Client: The target is large ribosomal subunit protein uL10 from Nitratidesulfovibrio vulgaris.

Target sequence: MNRSEKAAIIEQLKSRAEAASIAVVTDFKGMPVEELTRLRVKLRENGCEYHVVKNTLARIAFTGTAHEPIGTRFKENCAVALGFDDPVAVAKALTDFAKTSKLFAIRHGSLEGKALSADQVSDLAKLPSKPELLARALGTMNAVPTNFVSLFANIIRSLLYVLKDLESKKAAA

Starting minibinder: SREEELERLLEEAREVDPEVARRLKRDFGMALMTVEMAESPEMKAAMRRTVNMMMDYREEILNQ

Predicted complex (target, then binder):
Amino acid sequence: MNRSEKAAIIEQLKSRAEAASIAVVTDFKGMPVEELTRLRVKLRENGCEYHVVKNTLARIAFTGTAHEPIGTRFKENCAVALGFDDPVAVAKALTDFAKTSKLFAIRHGSLEGKALSADQVSDLAKLPSKPELLARALGTMNAVPTNFVSLFANIIRSLLYVLKDLESKKAAA
Amino acid sequence: SREEELERLLEEAREVDPEVARRLKRDFGMALMTVEMAESPEMKAAMRRTVNMMMDYREEILNQ
């Protein structure tokens, strides 16, 4: 691959990473092409992209983006999933796939510039997504209002910020 | 109970910063109330697990 081709890959990935609300780094080493293709289809159905790139190209692409904290964690050949609309749906799709594949593993992620461990990505997957809430309401109960899901997500974000503030103040004491 | 856990958290947080404790009380209270407003048991359980993750994180902070 020449410099021009590498530069094009970096610019494409950087542009998509800047637009993404969530980025998740995964292991795919040894996955059959058929299994990787199924993953790509599943993720595409959830409006996310799955990029298999050389680690050095990915590190360069993530530099200067909100997701830069995960850029220094690229080791060995990794892939990155980028989600744009619903971070919970992306996390759930990846977590569900990891349960069925011994070769696919979640390493870590970034949600709106905040680093997440693999366990935290798994916990994010447990949140009801907006479409999933609507589907469950239609199937079992009344429809859940859109602002209800947004309200809960805002409260959780506020909790995280308050807990980080507490951590900072406890360390200063 | 969850309410007892919250009061313990708030007592410990007040020793660090009373304003932070007040914000924690408001935000955890709102989160728990929102969980109870969820209509489906599956959604309620998922939301409860998210709140539990935040509770676990606060234990790490307070036990430093």

Consultant: Every structure and effect described here rests on computed predictions, not measurements.

Client: What does M30L/S40D/T50A do to the binder?

Consultant: It probably comes out behind in the prediction, so the parent sequence stays. Originally, M30 rests against target I155, T50 meets target F152 and I156, and S40 has no stable partner. The mutant cannot be placed reliably, so lost packing from the smaller alanine is only a possibility.

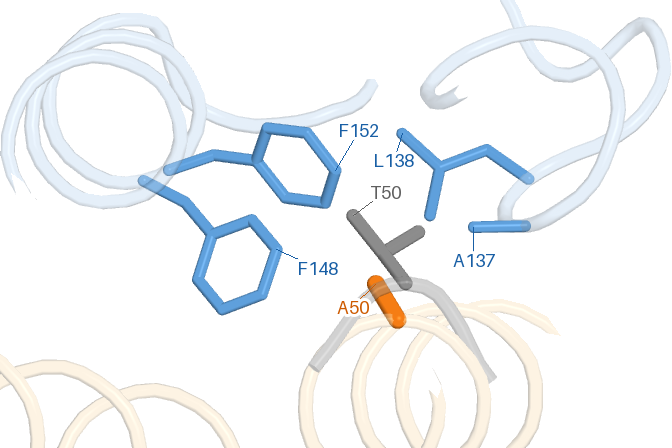
T50A with target A137, L138, F148 and F152; old side chains are gray, new ones orange and target residues blue. Here and below, any dashes link polar atoms that lie close in one sampled model; the description keeps to bonds found in a majority of the models.

Client: And M30I/A31W/A38L?

Consultant: That is expected to reduce affinity and is dropped. In the parent sequence, M30 contacts target I155, A31 grazes target F152 and I155, and A38 meets target F148. Tryptophan may crowd that surface, but the new binding mode is uncertain and no single mutation can be blamed.

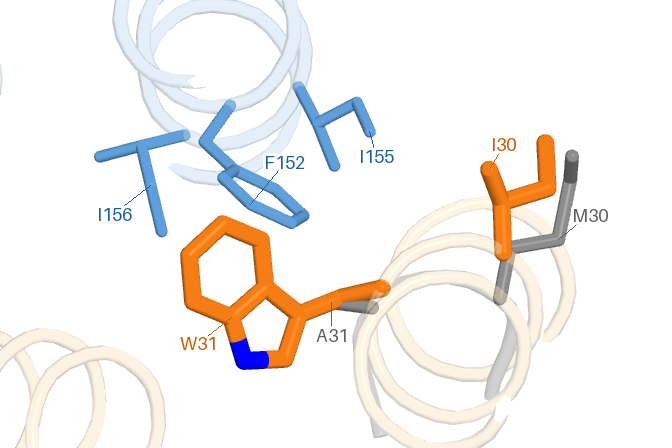
A31W/M30I with target F152, I155 and I156.

Client: How about F28V/L62D/N63D?

Consultant: Predicted affinity is about unchanged, and the parent sequence stays. F28 normally lies against target L159, L62 packs with target L166 and makes a backbone hydrogen bond to target K170, and N63 brushes that lysine. With no dependable arrangement for the mutant, the contacts cannot explain this tolerance.

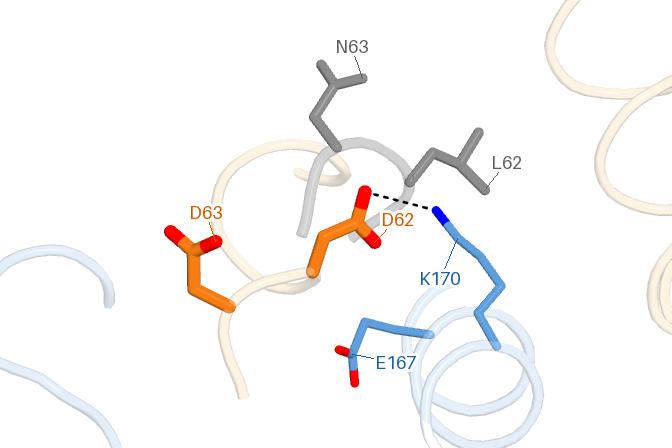
L62D/N63D with target E167 and K170.

Client: What happens with V20I/T34V/A38V/R58L?

Consultant: The modelled interface improves greatly, and this design becomes the parent sequence. In the binder's second helix, I20 retains target L166 and K169 and adds D165, while V34 retains target F148 and F152 and adds L151. V38, in the following loop, still meets target F148, and L58, in the third helix, still meets target L163.

Replacing a hydroxyl with a methyl, enlarging an alanine and exchanging a charge for leucine all plausibly suit this greasy surface. This design alone cannot divide the credit.

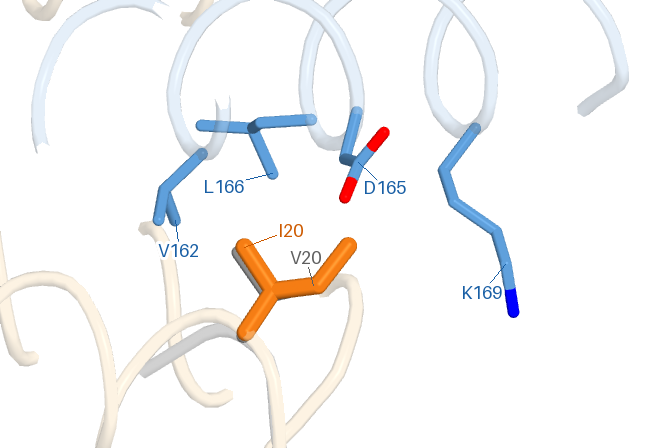
V20I with target V162, D165, L166 and K169.

Client: What about A46G/Y57R?

Consultant: It comes out slightly ahead in the prediction and is carried forward. Position 46 has no lasting contact either way. Y57, in the third helix, packs with target L160 and L163 and hydrogen-bonds to target K164 and E167. Arginine keeps the L163 contact and forms a salt bridge with E167, which may account for the gain. The binder also shifts, bringing L62 onto target L166 and taking M54 off target L163.

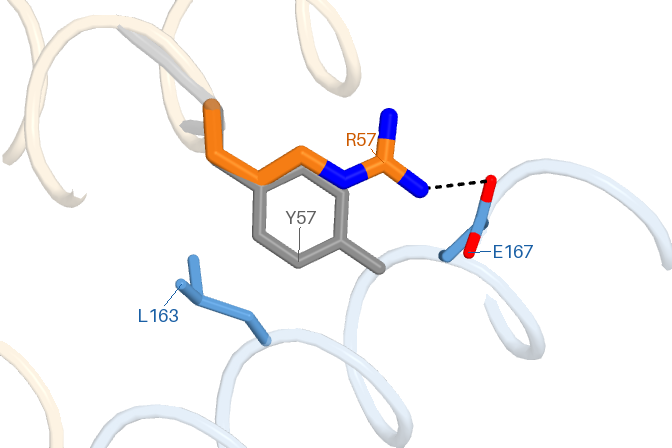
Y57R with target L163 and E167.

Client: And I20A/R57E?

Consultant: This pair is predicted to destabilize the complex severely and is discarded. No trustworthy placement emerges. Alanine could forfeit I20's packing against target D165, L166 and K169, while glutamate would put a negative charge where R57 pairs with target E167. Either or both could matter.

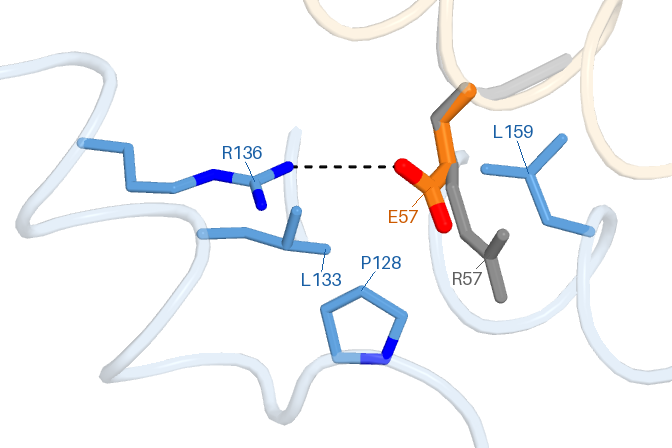
R57E with target P128, L133, R136 and L159.

Client: What does M33I/Q64K do?

Consultant: It comes out level in the prediction and is not kept. I33 reaches target L133, where methionine has no regular partner. At the binder's tip, K64 replaces hydrogen bonds to target E167 and K170 with a salt bridge to E167. Other contacts form, but V38 leaves target F148, so gains and losses may cancel.

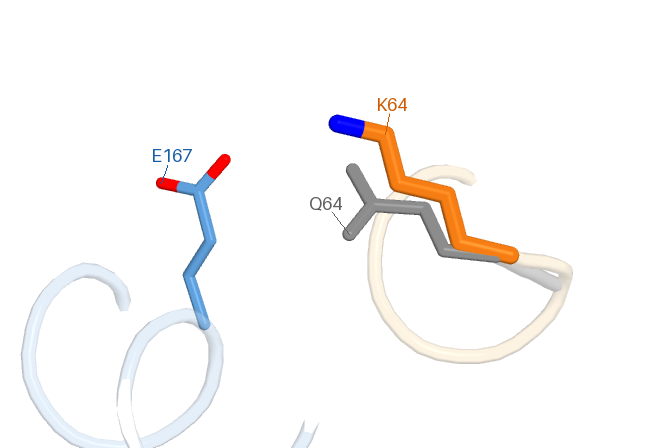
Q64K with target E167.

Client: How does I20V/S40D/G46A fare?

Consultant: Expected affinity hardly moves, so the parent sequence stands. V20 loses target D165 but holds L166 and K169, suggesting that a smaller branched side chain can serve here. D40 picks up target A143, and position 46 remains without a stable contact.

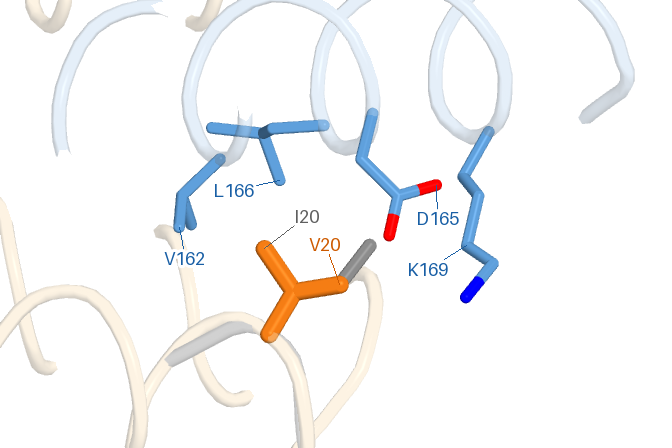
I20V with target V162, D165, L166 and K169.

Client: And I20Y/F28Y?

Consultant: The modelled interface deteriorates sharply, and both are dropped. Tyrosine may be too bulky for I20's place beside target L166, and F28Y adds a polar hydroxyl to a ring that packs with target L159. Both ideas are inferences, since the mutant's position on the target is unresolved.

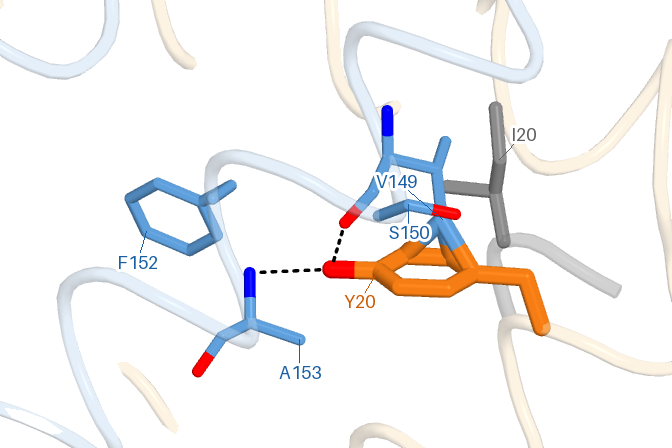
I20Y with target V149, S150, F152 and A153.

Client: What about E11A/L32M/V35A?

Consultant: Predicted stability is much the same, and the parent sequence is retained. Positions 11 and 32 have no consistent target contact before or after, and A35 gives up only a glancing touch on target F152. These positions seem peripheral.

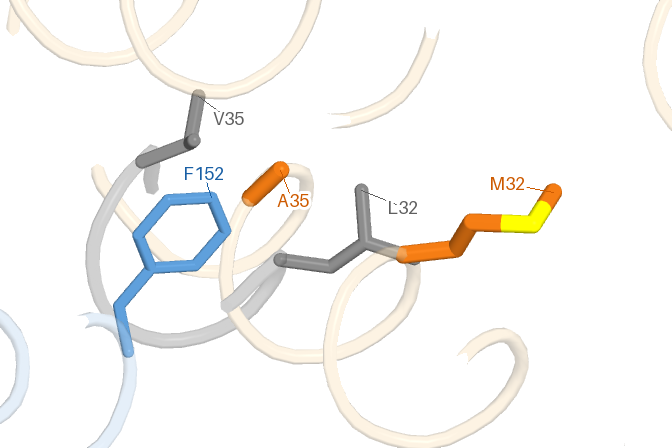
V35A/L32M with target F152.

Client: What comes of I20K/L24M/T50Y?

Consultant: It falls far behind in the prediction and is set aside, with no reliable bound structure. All three alter packing sites: I20 beside target L166 and K169, L24 on target V162 and L163, and T50 on target F152 and I156. Lysine might repel K169, methionine might fit less snugly, and tyrosine might need too much room.

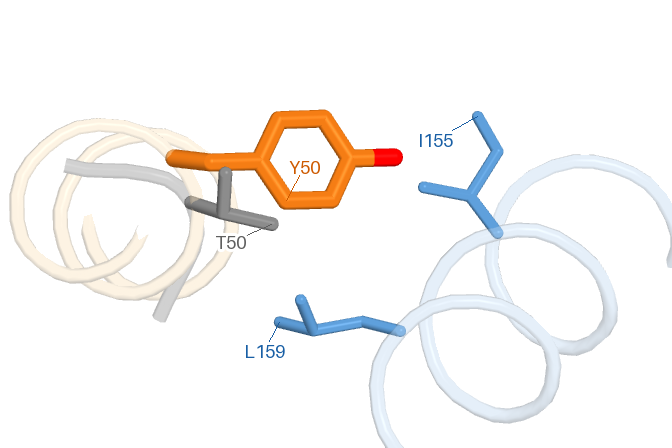
T50Y with target I155 and L159.

Client: And I20M/M33E/E36S?

Consultant: This design is expected to reduce affinity and is not adopted. M20 keeps target D165 and L166 but loses K169, while positions 33 and 36 still lack firm partners. The binder shifts, with V16 and D17 losing their packing on target K169 and V38 leaving target F148. Flexible methionine may brace this site less well than isoleucine or valine, though its effect is not isolated.

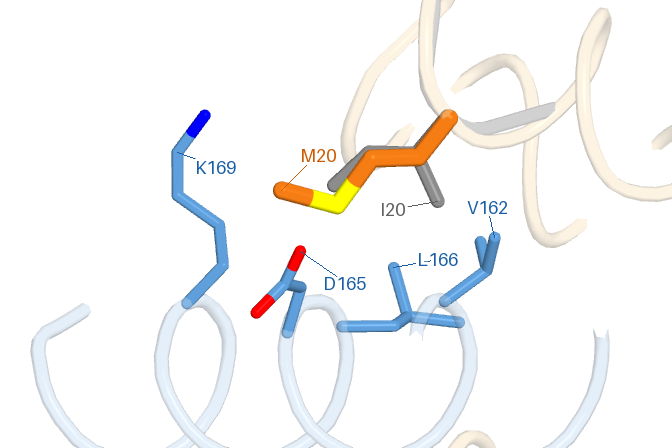
I20M with target V162, D165, L166 and K169.

Client: What does V34T/V38A/L58R do?

Consultant: The modelled interface deteriorates, so V34, V38 and L58 stay. T34 loses target L151, A38 only skims target L134, L138 and F148, and R58 lets go of target L163. The binder moves, and I61 loses its packing too. Because I20 is retained, this reversal supports the value of the three hydrophobic residues as a group.

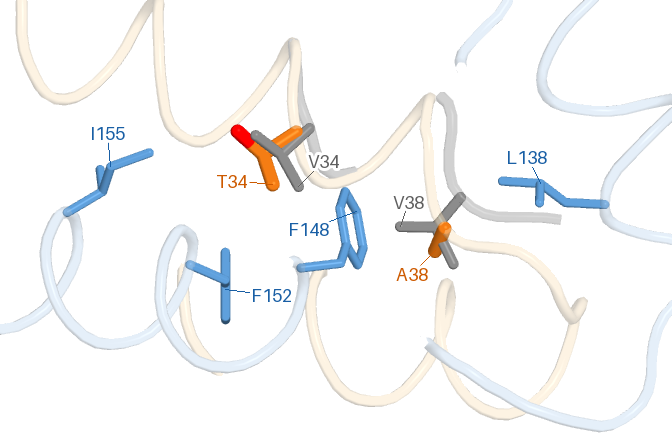
V34T/V38A with target L138, F148, F152 and I155.

Client: How about E11A/E15R/S40D/N52D?

Consultant: It is predicted to leave stability essentially unchanged and is not kept. None of these positions engages the target steadily in either version, which probably explains why their charges matter so little.

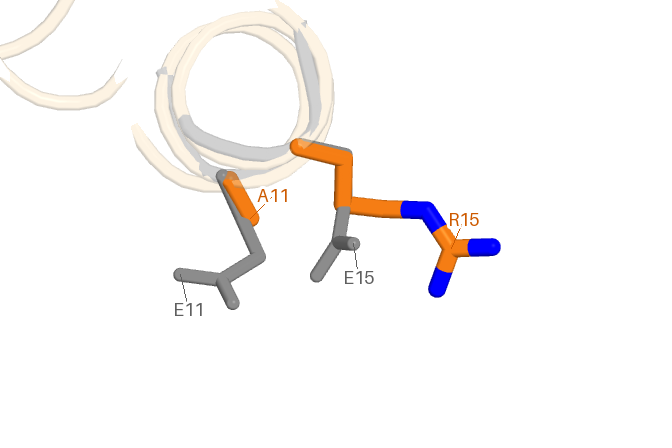
E11A/E15R, with no target residue near enough to draw.

Client: And R2Q/V35A/E36D?

Consultant: That is expected to enhance affinity slightly, and it becomes the parent sequence. Position 2 has no stable contact either way, A35 loses a faint touch on target F152, and D36 now just reaches target L133. Elsewhere, V16 loses packing with target K169, as does L62 with target L166. These contacts do not explain the gain.

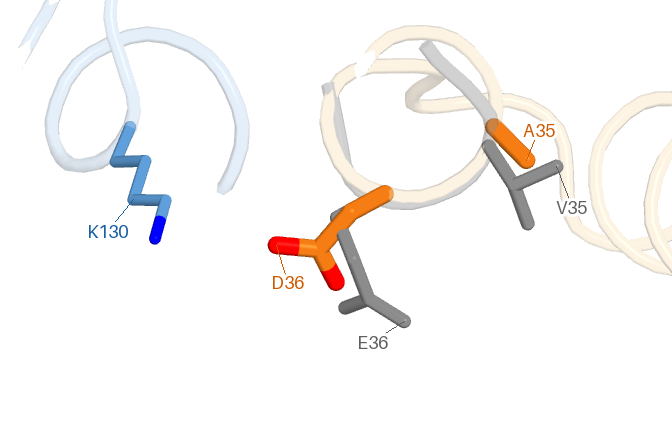
E36D/V35A with target K130.

Client: What happens with R26K/D27V?

Consultant: It is predicted to destabilize the complex, so the parent sequence stays. K26 loses arginine's contact with target E112. V27 packs against target I155, S158 and L159, but cannot make aspartate's hydrogen bond to S158, and the binder shifts. The added packing apparently fails to repay those losses.

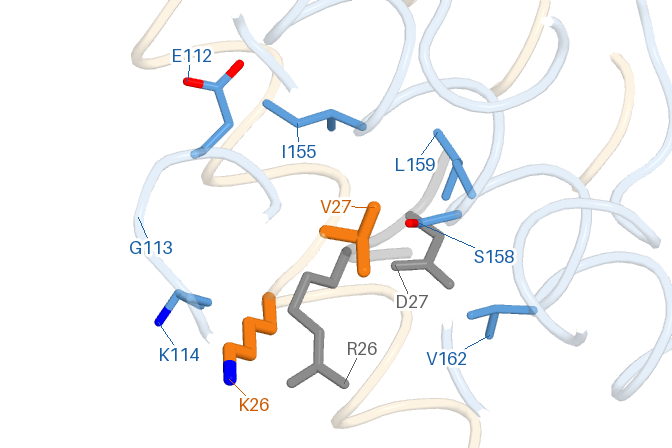
D27V/R26K with target E112, G113, K114, I155, S158, L159 and V162.

Client: Which design is best overall?

Consultant: The one carrying R2Q/V20I/T34V/V35A/E36D/A38V/A46G/Y57R/R58L. It comes out far ahead of the start in the prediction, with moderate confidence in its modelled interface.

Final sequence: SQEEELERLLEEAREVDPEIARRLKRDFGMALMVADMVESPEMKAGMRRTVNMMMDRLEEILNQ

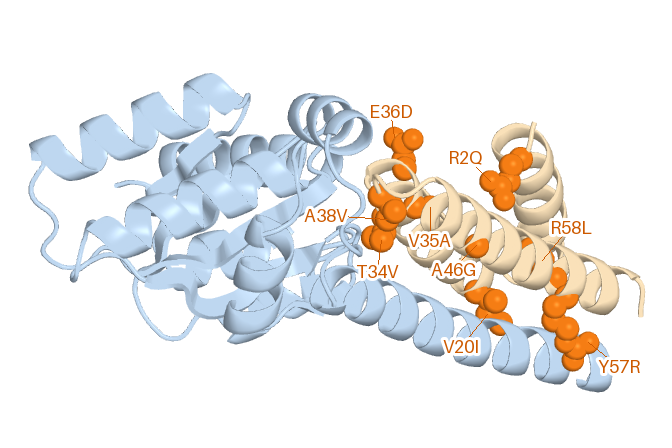
The final complex, with the target pale blue, the binder pale orange and side chains that differ from the start as orange spheres.

Client: So what does this target want from a binder?

Consultant: The predictions favor a hydrophobic face along the target's helical stretch from F148 to K170. At one end, binder V34 and V38 cover target F148, while V34, M47, T50 and V51 surround target F152. Toward the other, binder L24, L58 and I61 meet target L163, and position 20 does best with isoleucine or valine against target L166.

Polar partners border that face in the favored design: binder R57 with target E167, R23 with target D165, D17 with target K169, and D27 with target S158.

The predictions argue against alanine, tyrosine, lysine or methionine at binder position 20, large aromatics at 31 or 50, an acid at 57, and replacing R26 and D27 together, although each warning comes from combined mutations. They leave the most freedom at peripheral binder positions such as 11, 15, 32 and 52.